# A helical minibinder for a phage tail assembly protein

The binder covers a largely hydrophobic surface on a phage tail assembly protein from Mycobacteroides chelonae. Several target helices supply leucine, isoleucine, methionine and aromatic side chains, with loops and polar residues around them.

Target sequence: MSNVFTLDSYREEVEREFAPFKLQITEDVTLTLRNLIRIPETKRKKAFSLIEELQDVKASDSRDISDNGDSLDLAAAIGLQLIPLVADNETVANQLVEAIRDDVPLIMKVLEGWMEATQVGEATSSEG

Starting binder, 64 residues in three helices: SNYLLLSFRIMIVSLFAQYNPEFRHRVSEIRERAERASSEEERRRIAEELDEVMSELVEFLRSQ

Here is the predicted structure of the unmutated complex.
């Protein structure tokens, strides 16, 4: 065993470096949201097209706070589409989407958890 | 509500920017400024900078 490397040990290294986010949806169901670099290229390109859609989402120049509701809904819809693309189980991913689709702060919390868990090289921030 | 929208947009852009050091740095600075922002005017200026970064990021990703 002195100079034989295993595929499983390399997988463990990659898993540690590009860690997923794990979310318990129910007592018995856990969903894994993977790092973008670890999903298939076709799904990664689909995820990229969603950032193009995000370009149309801007805060209104109006002082009327209700004008930003549509923009927030669009951003949330884009975020919801990311979940099935990065999930390890499409059926469970769709279950999560249906459970949170009407609750924008909750959608934000899920995506924030995913972003924080999967960031590369940002283990800690300096307290600013 | 403008804070939440800005935070949402920064978060999504960060997910795509993290794999390029220049974009990662620019978005990280935007995120830090957004966290410190104390006025809607400041948040609007930050949102405009995010729009610029996002346009450049999209163009970069298309070229890949």
């Amino acid at each position: 065993m002195s100079n034989v490397f295993t595929l499983d040990s390399y997988r463990e290294e990659v898993e540690r470096e590009f860690a997923p986010f794990k979310l318990q949806i129910t007592e018995d169901v856990t969903l894994t949201l993977r790092n973008l670099i670890r999903i298939p290229e076709t799904k990664r390109k689909k995820a990229f097209s969603l950032i193009e859609e995000l370009q149309d989402v801007k805060a209104s120049d109006s002082r009327d706070i209700s004008d930003n509701g549509d923009s927030l809904d669009l951003a949330a819809a884009i975020g919801l589409q990311l979940i099935p693309l990065v999930a390890d189980n499409e059926t469970v991913a769709n279950q999560l989407v249906e459970a949170i689709r009407d609750d924008v702060p909750l959608i934000m919390k899920v995506l924030e958890g995913w972003m924080e868990a999967t960031q590369v090289g940002e283990a800690t921030s300096s307290e600013g | 509500s403008n804070y939440l929208l800005l935070s949402f947009r920064i978060m999504i852009v960060s997910l795509f920017a993290q794999y390029n050091p220049e974009f990662r740095h620019r978005v990280s600075e935007i995120r830090e400024r957004a966290e410190r922002a104390s006025s809607e005017e400041e948040r609007r200026r930050i949102a405009e900078e995010l729009d610029e970064v996002m346009s450049e990021l999209v163009e970069f990703l298309r070229s890949q």

The binder's first helix lies along this surface, with F8 among target L72, A75, M108 and L111. Its third helix meets the target from F48 to K58.

All structures and binding effects here are computed, and however plausible, they remain unmeasured. Each design makes swaps in the template, the best binder so far.

## 1. F8->Y and D51->A

Predicted affinity decreases with F8->Y and D51->A. In helix 1, tyrosine hydrogen-bonds to the backbone of target A75 and A76 but loses phenylalanine's contacts with L72 and V104. In helix 3, alanine no longer reaches target K58. The hydroxyl may suit the nonpolar pocket poorly, though either swap could be responsible.

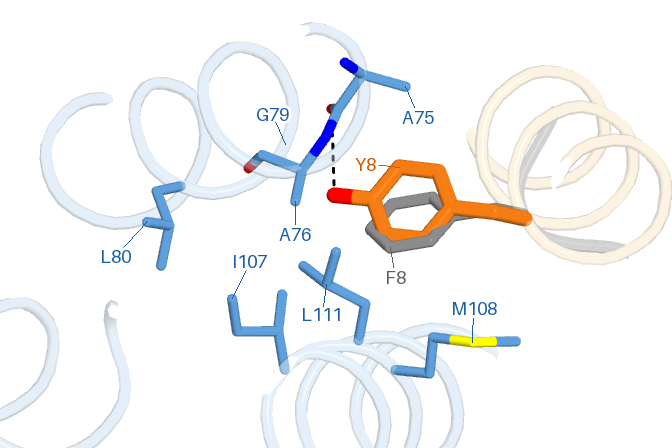
F8->Y beside target A75, A76, M108 and L111, with the old side chain gray, the new one orange and target residues blue. Each close-up shows one of several predicted models, with close polar atoms joined by dashes; the description keeps to bonds found in a majority of the models.

## 2. N2->H and L61->I

Pairing N2->H with L61->I leaves predicted affinity essentially unchanged. At the start of helix 1, histidine keeps the hydrogen bond to target N68. In helix 3, isoleucine rests against target F48 as leucine did. Both preserve an existing role, and the template stays.

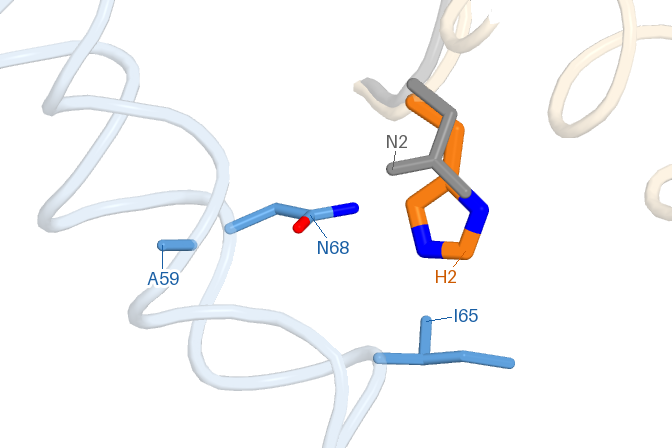
N2->H near target A59, I65 and N68.

## 3. N2->H and R62->S

With N2->H and R62->S, the design ranks about level with the template. Histidine now only grazes target N68, while serine in helix 3 gives up arginine's contact with target F48 and salt bridge to E52. These peripheral interactions appear dispensable.

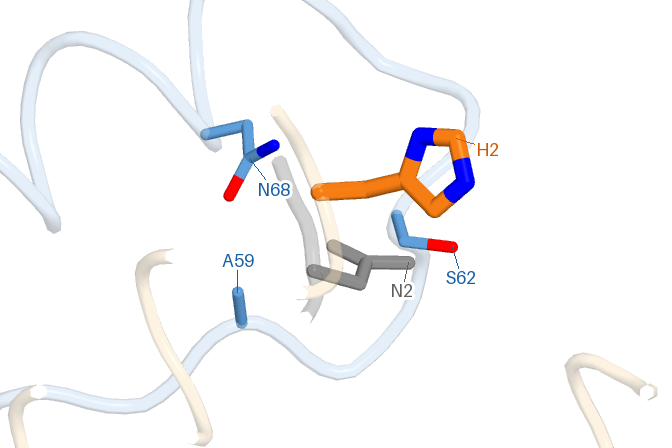
N2->H near target A59, S62 and N68.

## 4. V58->L

On its own, V58->L is predicted to impair binding. This helix 3 position trades contact with target Q55 for I51 while keeping E52, and binder S55 gains a hydrogen bond to target Q55. The contacts give no clear cause, but the longer leucine may fit less comfortably.

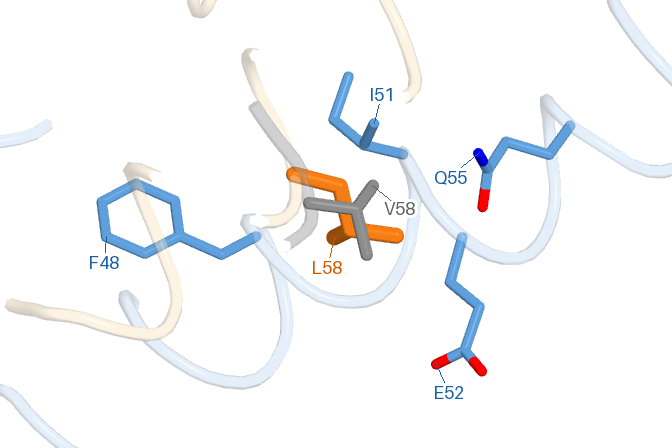
V58->L among target F48, I51, E52 and Q55.

## 5. L5->M and F8->W

The helix 1 swaps L5->M and F8->W come out far behind in the prediction. Methionine keeps target S71 and L72 and adds A75. Tryptophan, despite its size, loses target L72, A76, V104 and I107, and binder N2 loses its hydrogen bond. The larger ring probably cannot settle into the pocket, although its effect is not isolated.

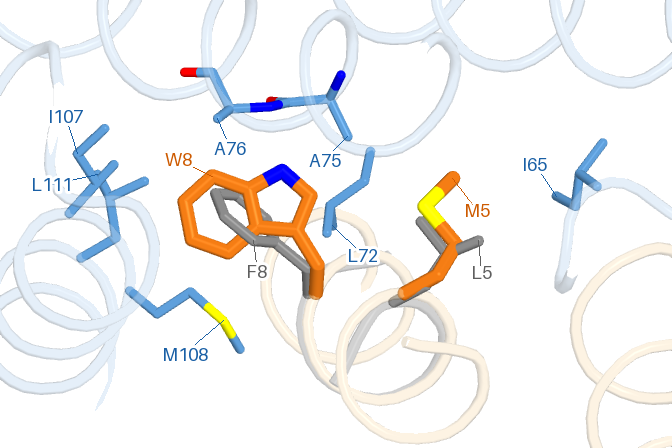
F8->W and L5->M near target L72, A75, M108 and L111.

## 6. S14->M and E32->R

Predicted affinity increases with S14->M and E32->R. In helix 1, serine only brushed target Q119, whereas methionine lies against M115. Binder F16 also gains target L82. Position 32, in helix 2, makes no lasting target contact before or after. Added nonpolar packing is a plausible cause, but the charge reversal may contribute. Both swaps enter the template.

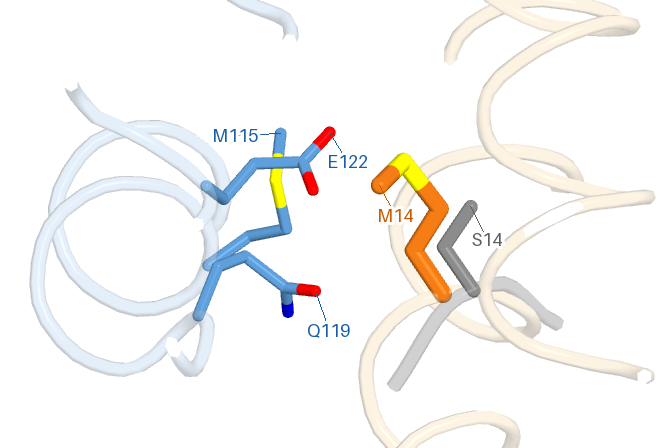
S14->M beside target M115, Q119 and E122.

## 7. F16->Y and R31->K

The design carrying F16->Y and R31->K ranks much worse. In helix 1, tyrosine gains a hydrogen bond to the backbone of target A47 but loses F48 and L82. In helix 2, arginine lay against target M115 and formed a salt bridge with E116; lysine does neither. Lost packing at either site could matter.

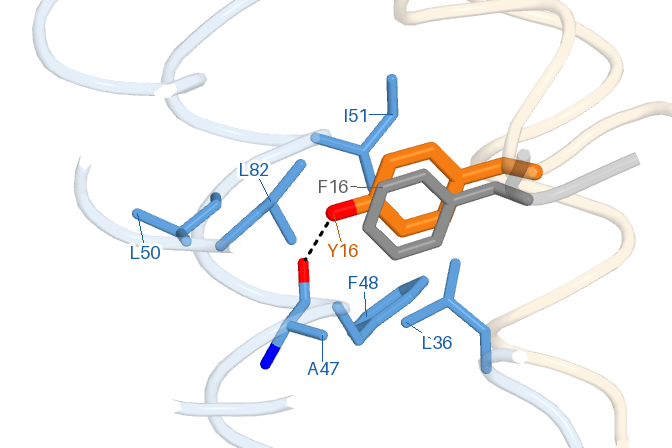
F16->Y among target L36, A47, F48, I51 and L82.

## 8. L15->Y and Q18->E

Predicted affinity falls sharply with L15->Y and Q18->E, both in helix 1. Tyrosine keeps target W114 but trades M115 for L36. Glutamate loses glutamine's hydrogen bond to target N35 and its packing with I37 and Q119. Binder R31 also loses its salt bridge. Extra bulk, the new charge or both may unsettle this region.

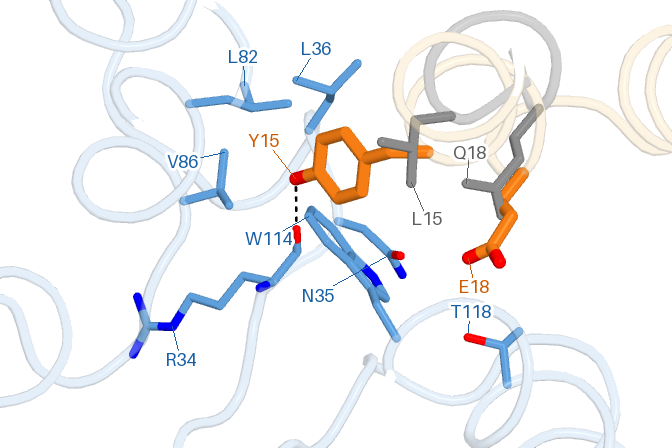
L15->Y and Q18->E near target N35, L36, W114 and T118.

## 9. M14->R and R31->K

Together, M14->R and R31->K are predicted to impair binding. Arginine at 14 still touches target M115, though it brings a charge to that nonpolar side chain. Lysine at 31 again loses target M115 and E116, suggesting that positive charge alone cannot hold these contacts. Neither swap's share is isolated.

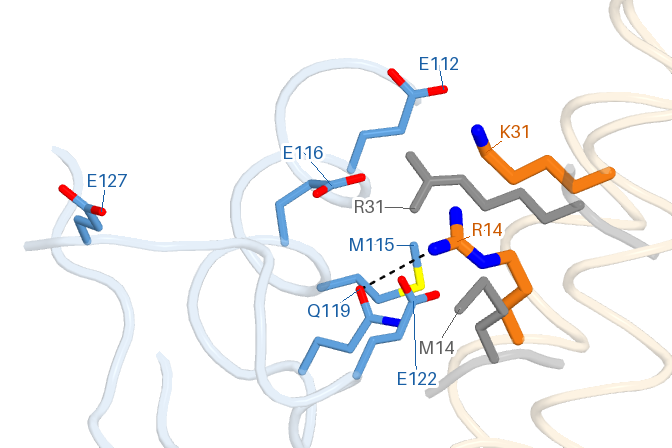
M14->R and R31->K near target M115, E116 and Q119.

## 10. I12->Q and R62->Y

Predicted affinity is far lower with I12->Q and R62->Y. In the template, I12 in helix 1 meets target L54, and R62 pairs with target E52. The new complex cannot be modelled reliably, so its contacts are unknown. Since design 3 tolerates losing that salt bridge, polar glutamine in a hydrophobic site is a reasonable suspect, although tyrosine may also interfere.

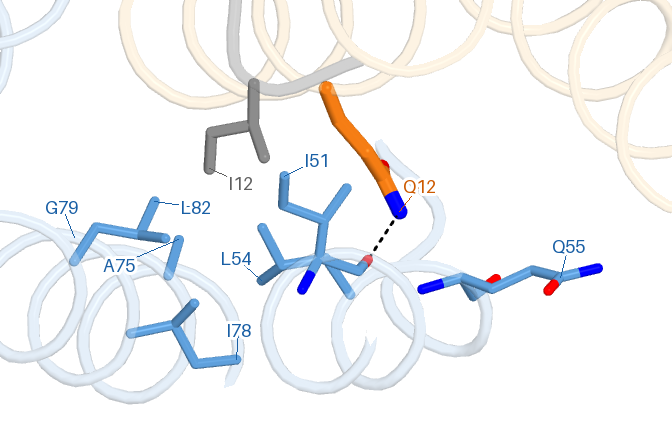
I12->Q near target I51, L54, I78 and L82.

## 11. L4->K and L15->T

Combining L4->K and L15->T in helix 1 gives a design that ranks worse. Lysine loses target M108 and scarcely reaches L72. Threonine retains target W114 and M115 and adds L36, but the binder shifts and its F8 loses target A76. Replacing these leucines with more polar residues may disturb how the helix sits.

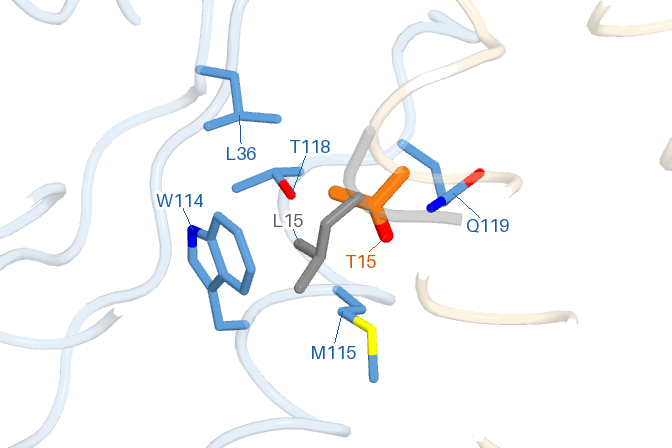
L15->T beside target L36, W114 and M115.

## 12. R31->Y

The single swap R31->Y is predicted to improve binding. Tyrosine keeps the contact with target M115 while giving up the salt bridge to E116. An aromatic face can pack well against methionine, so packing seems more valuable than charge here, consistent with lysine's failure to hold M115. Y31 joins the template.

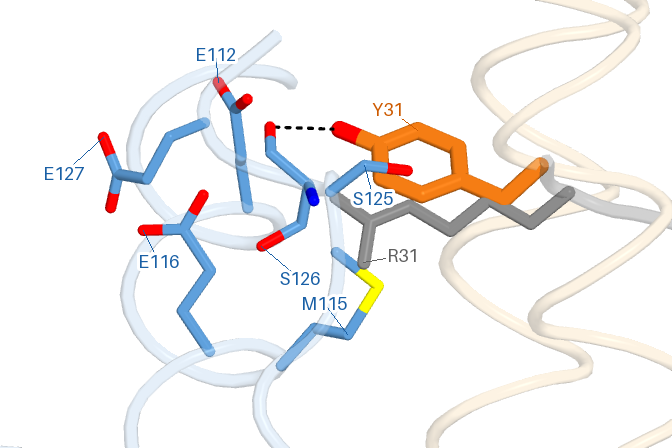
R31->Y near target E112, M115 and E116.

## 13. M11->I

Predicted affinity holds about steady with M11->I. This helix 1 position keeps target E112 and M115 and exchanges M108 for L111. Either hydrophobic shape seems adequate, and the template retains methionine.

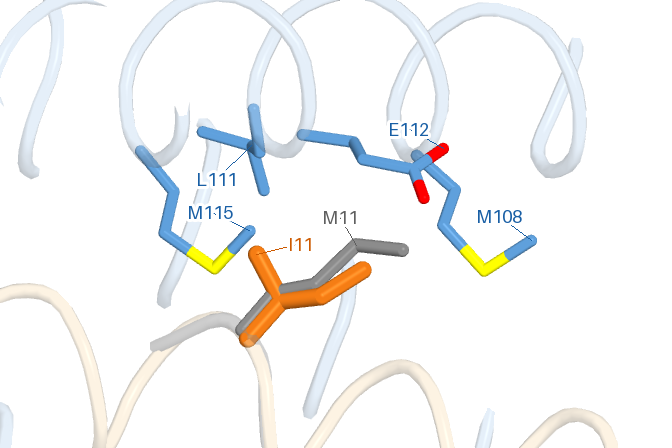
M11->I among target M108, L111, E112 and M115.

## 14. F8->W and L15->K

With F8->W and L15->K, predicted affinity decreases greatly. No dependable binding arrangement emerges to replace the template's packing of F8 in its pocket and L15 against target W114 and M115. An oversized ring and a charge at a nonpolar site are both plausible causes.

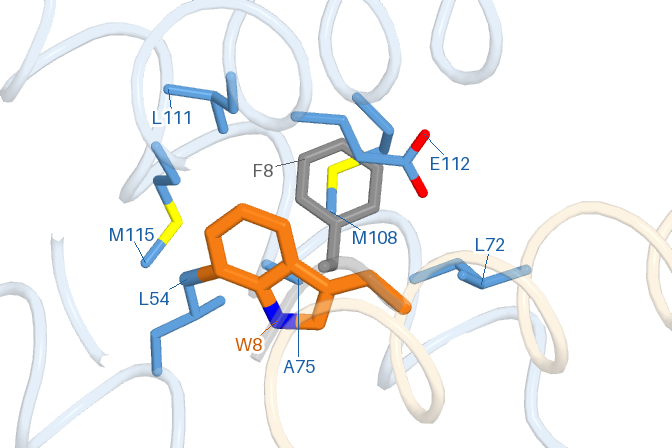
F8->W near target L72, A75, M108 and L111.

## 15. L4->S and Q18->N

The pair L4->S and Q18->N comes out roughly even in the prediction. Serine keeps only a faint touch on target L72 and M108. Glutamine now lies against target T118 in the template; asparagine hydrogen-bonds to that residue's backbone and to N35. Either both positions are tolerant or a gain offsets a loss. Neither swap is kept.

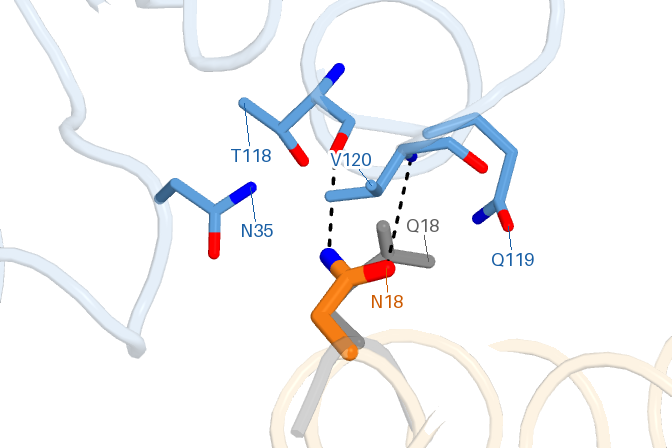
Q18->N near target N35, T118 and Q119.

## 16. E35->K

Reversing a charge with E35->K makes little difference to predicted affinity. Neither side chain at this helix 2 position holds a target contact, which probably explains the result. Binder F8 loses target A75 without evident cost. The template is unchanged.

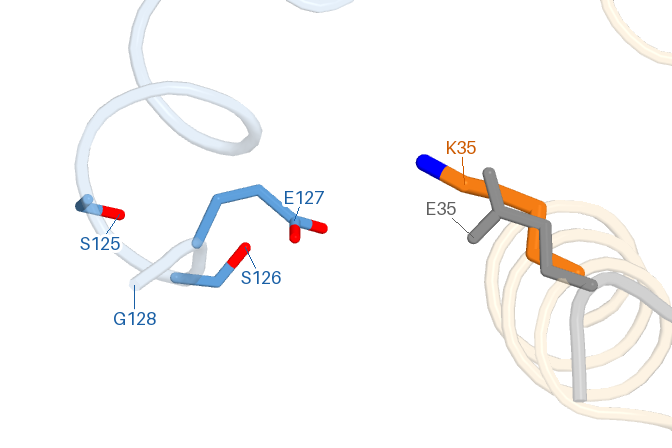
E35->K with target S125, S126, E127 and G128.

## 17. I12->Y and R44->Q

The design with I12->Y and R44->Q ranks far worse. Tyrosine keeps isoleucine's contacts with target L54 and I78, extends to I51, G79, L82 and L111, and hydrogen-bonds to the backbone of A75 and G79. Meanwhile, binder F16 loses target L82. In helix 3, glutamine skims target A59, S60 and S62, where arginine had no stable contact. The added contacts at 12 may reflect crowding, though R44->Q could contribute.

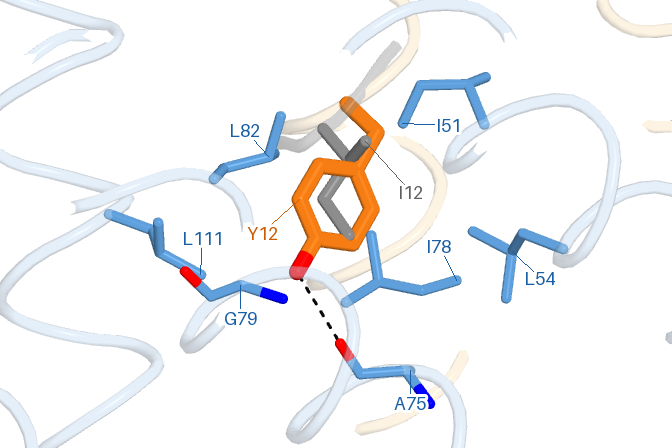
I12->Y among target I51, L54, A75, I78, G79 and L82.

## What the target wants from a binder

Design 12 is the overall best, carrying S14->M, R31->Y and E32->R. It ranks far better than the starting binder, and its interface is predicted with confidence.

Final sequence: SNYLLLSFRIMIVMLFAQYNPEFRHRVSEIYRRAERASSEEERRRIAEELDEVMSELVEFLRSQ

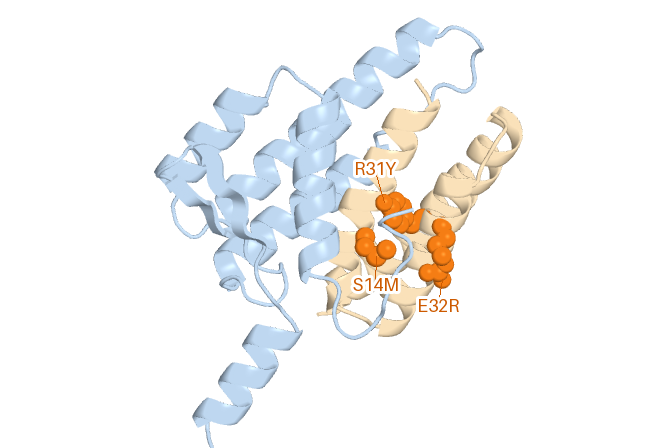
The final complex, with the target pale blue, the binder pale orange and side chains that differ from the start as orange spheres.

The predictions favor a closely fitted hydrophobic face on helix 1. Binder F8 fills the pocket around target A75 and L111, I12 meets L54 and I78, L15 meets W114 and M115, and F16 lies among L36, F48 and L82. They favor keeping phenylalanine at 8 and 16 and medium aliphatic residues at 12 and 15. Every design with a larger or more polar residue at these sites ranks worse, although each carries a second swap.

Around this core, the predictions favor covering target M115 with binder Y31 and probably M14, and keeping compact valine at 58. Position 11 accepts methionine or isoleucine, while 2, 35, 61 and 62 show some tolerance. Salt bridges to target E52 and E116 appear optional. Avoid trading snug nonpolar packing for extra bulk, buried polarity or a new hydrogen bond.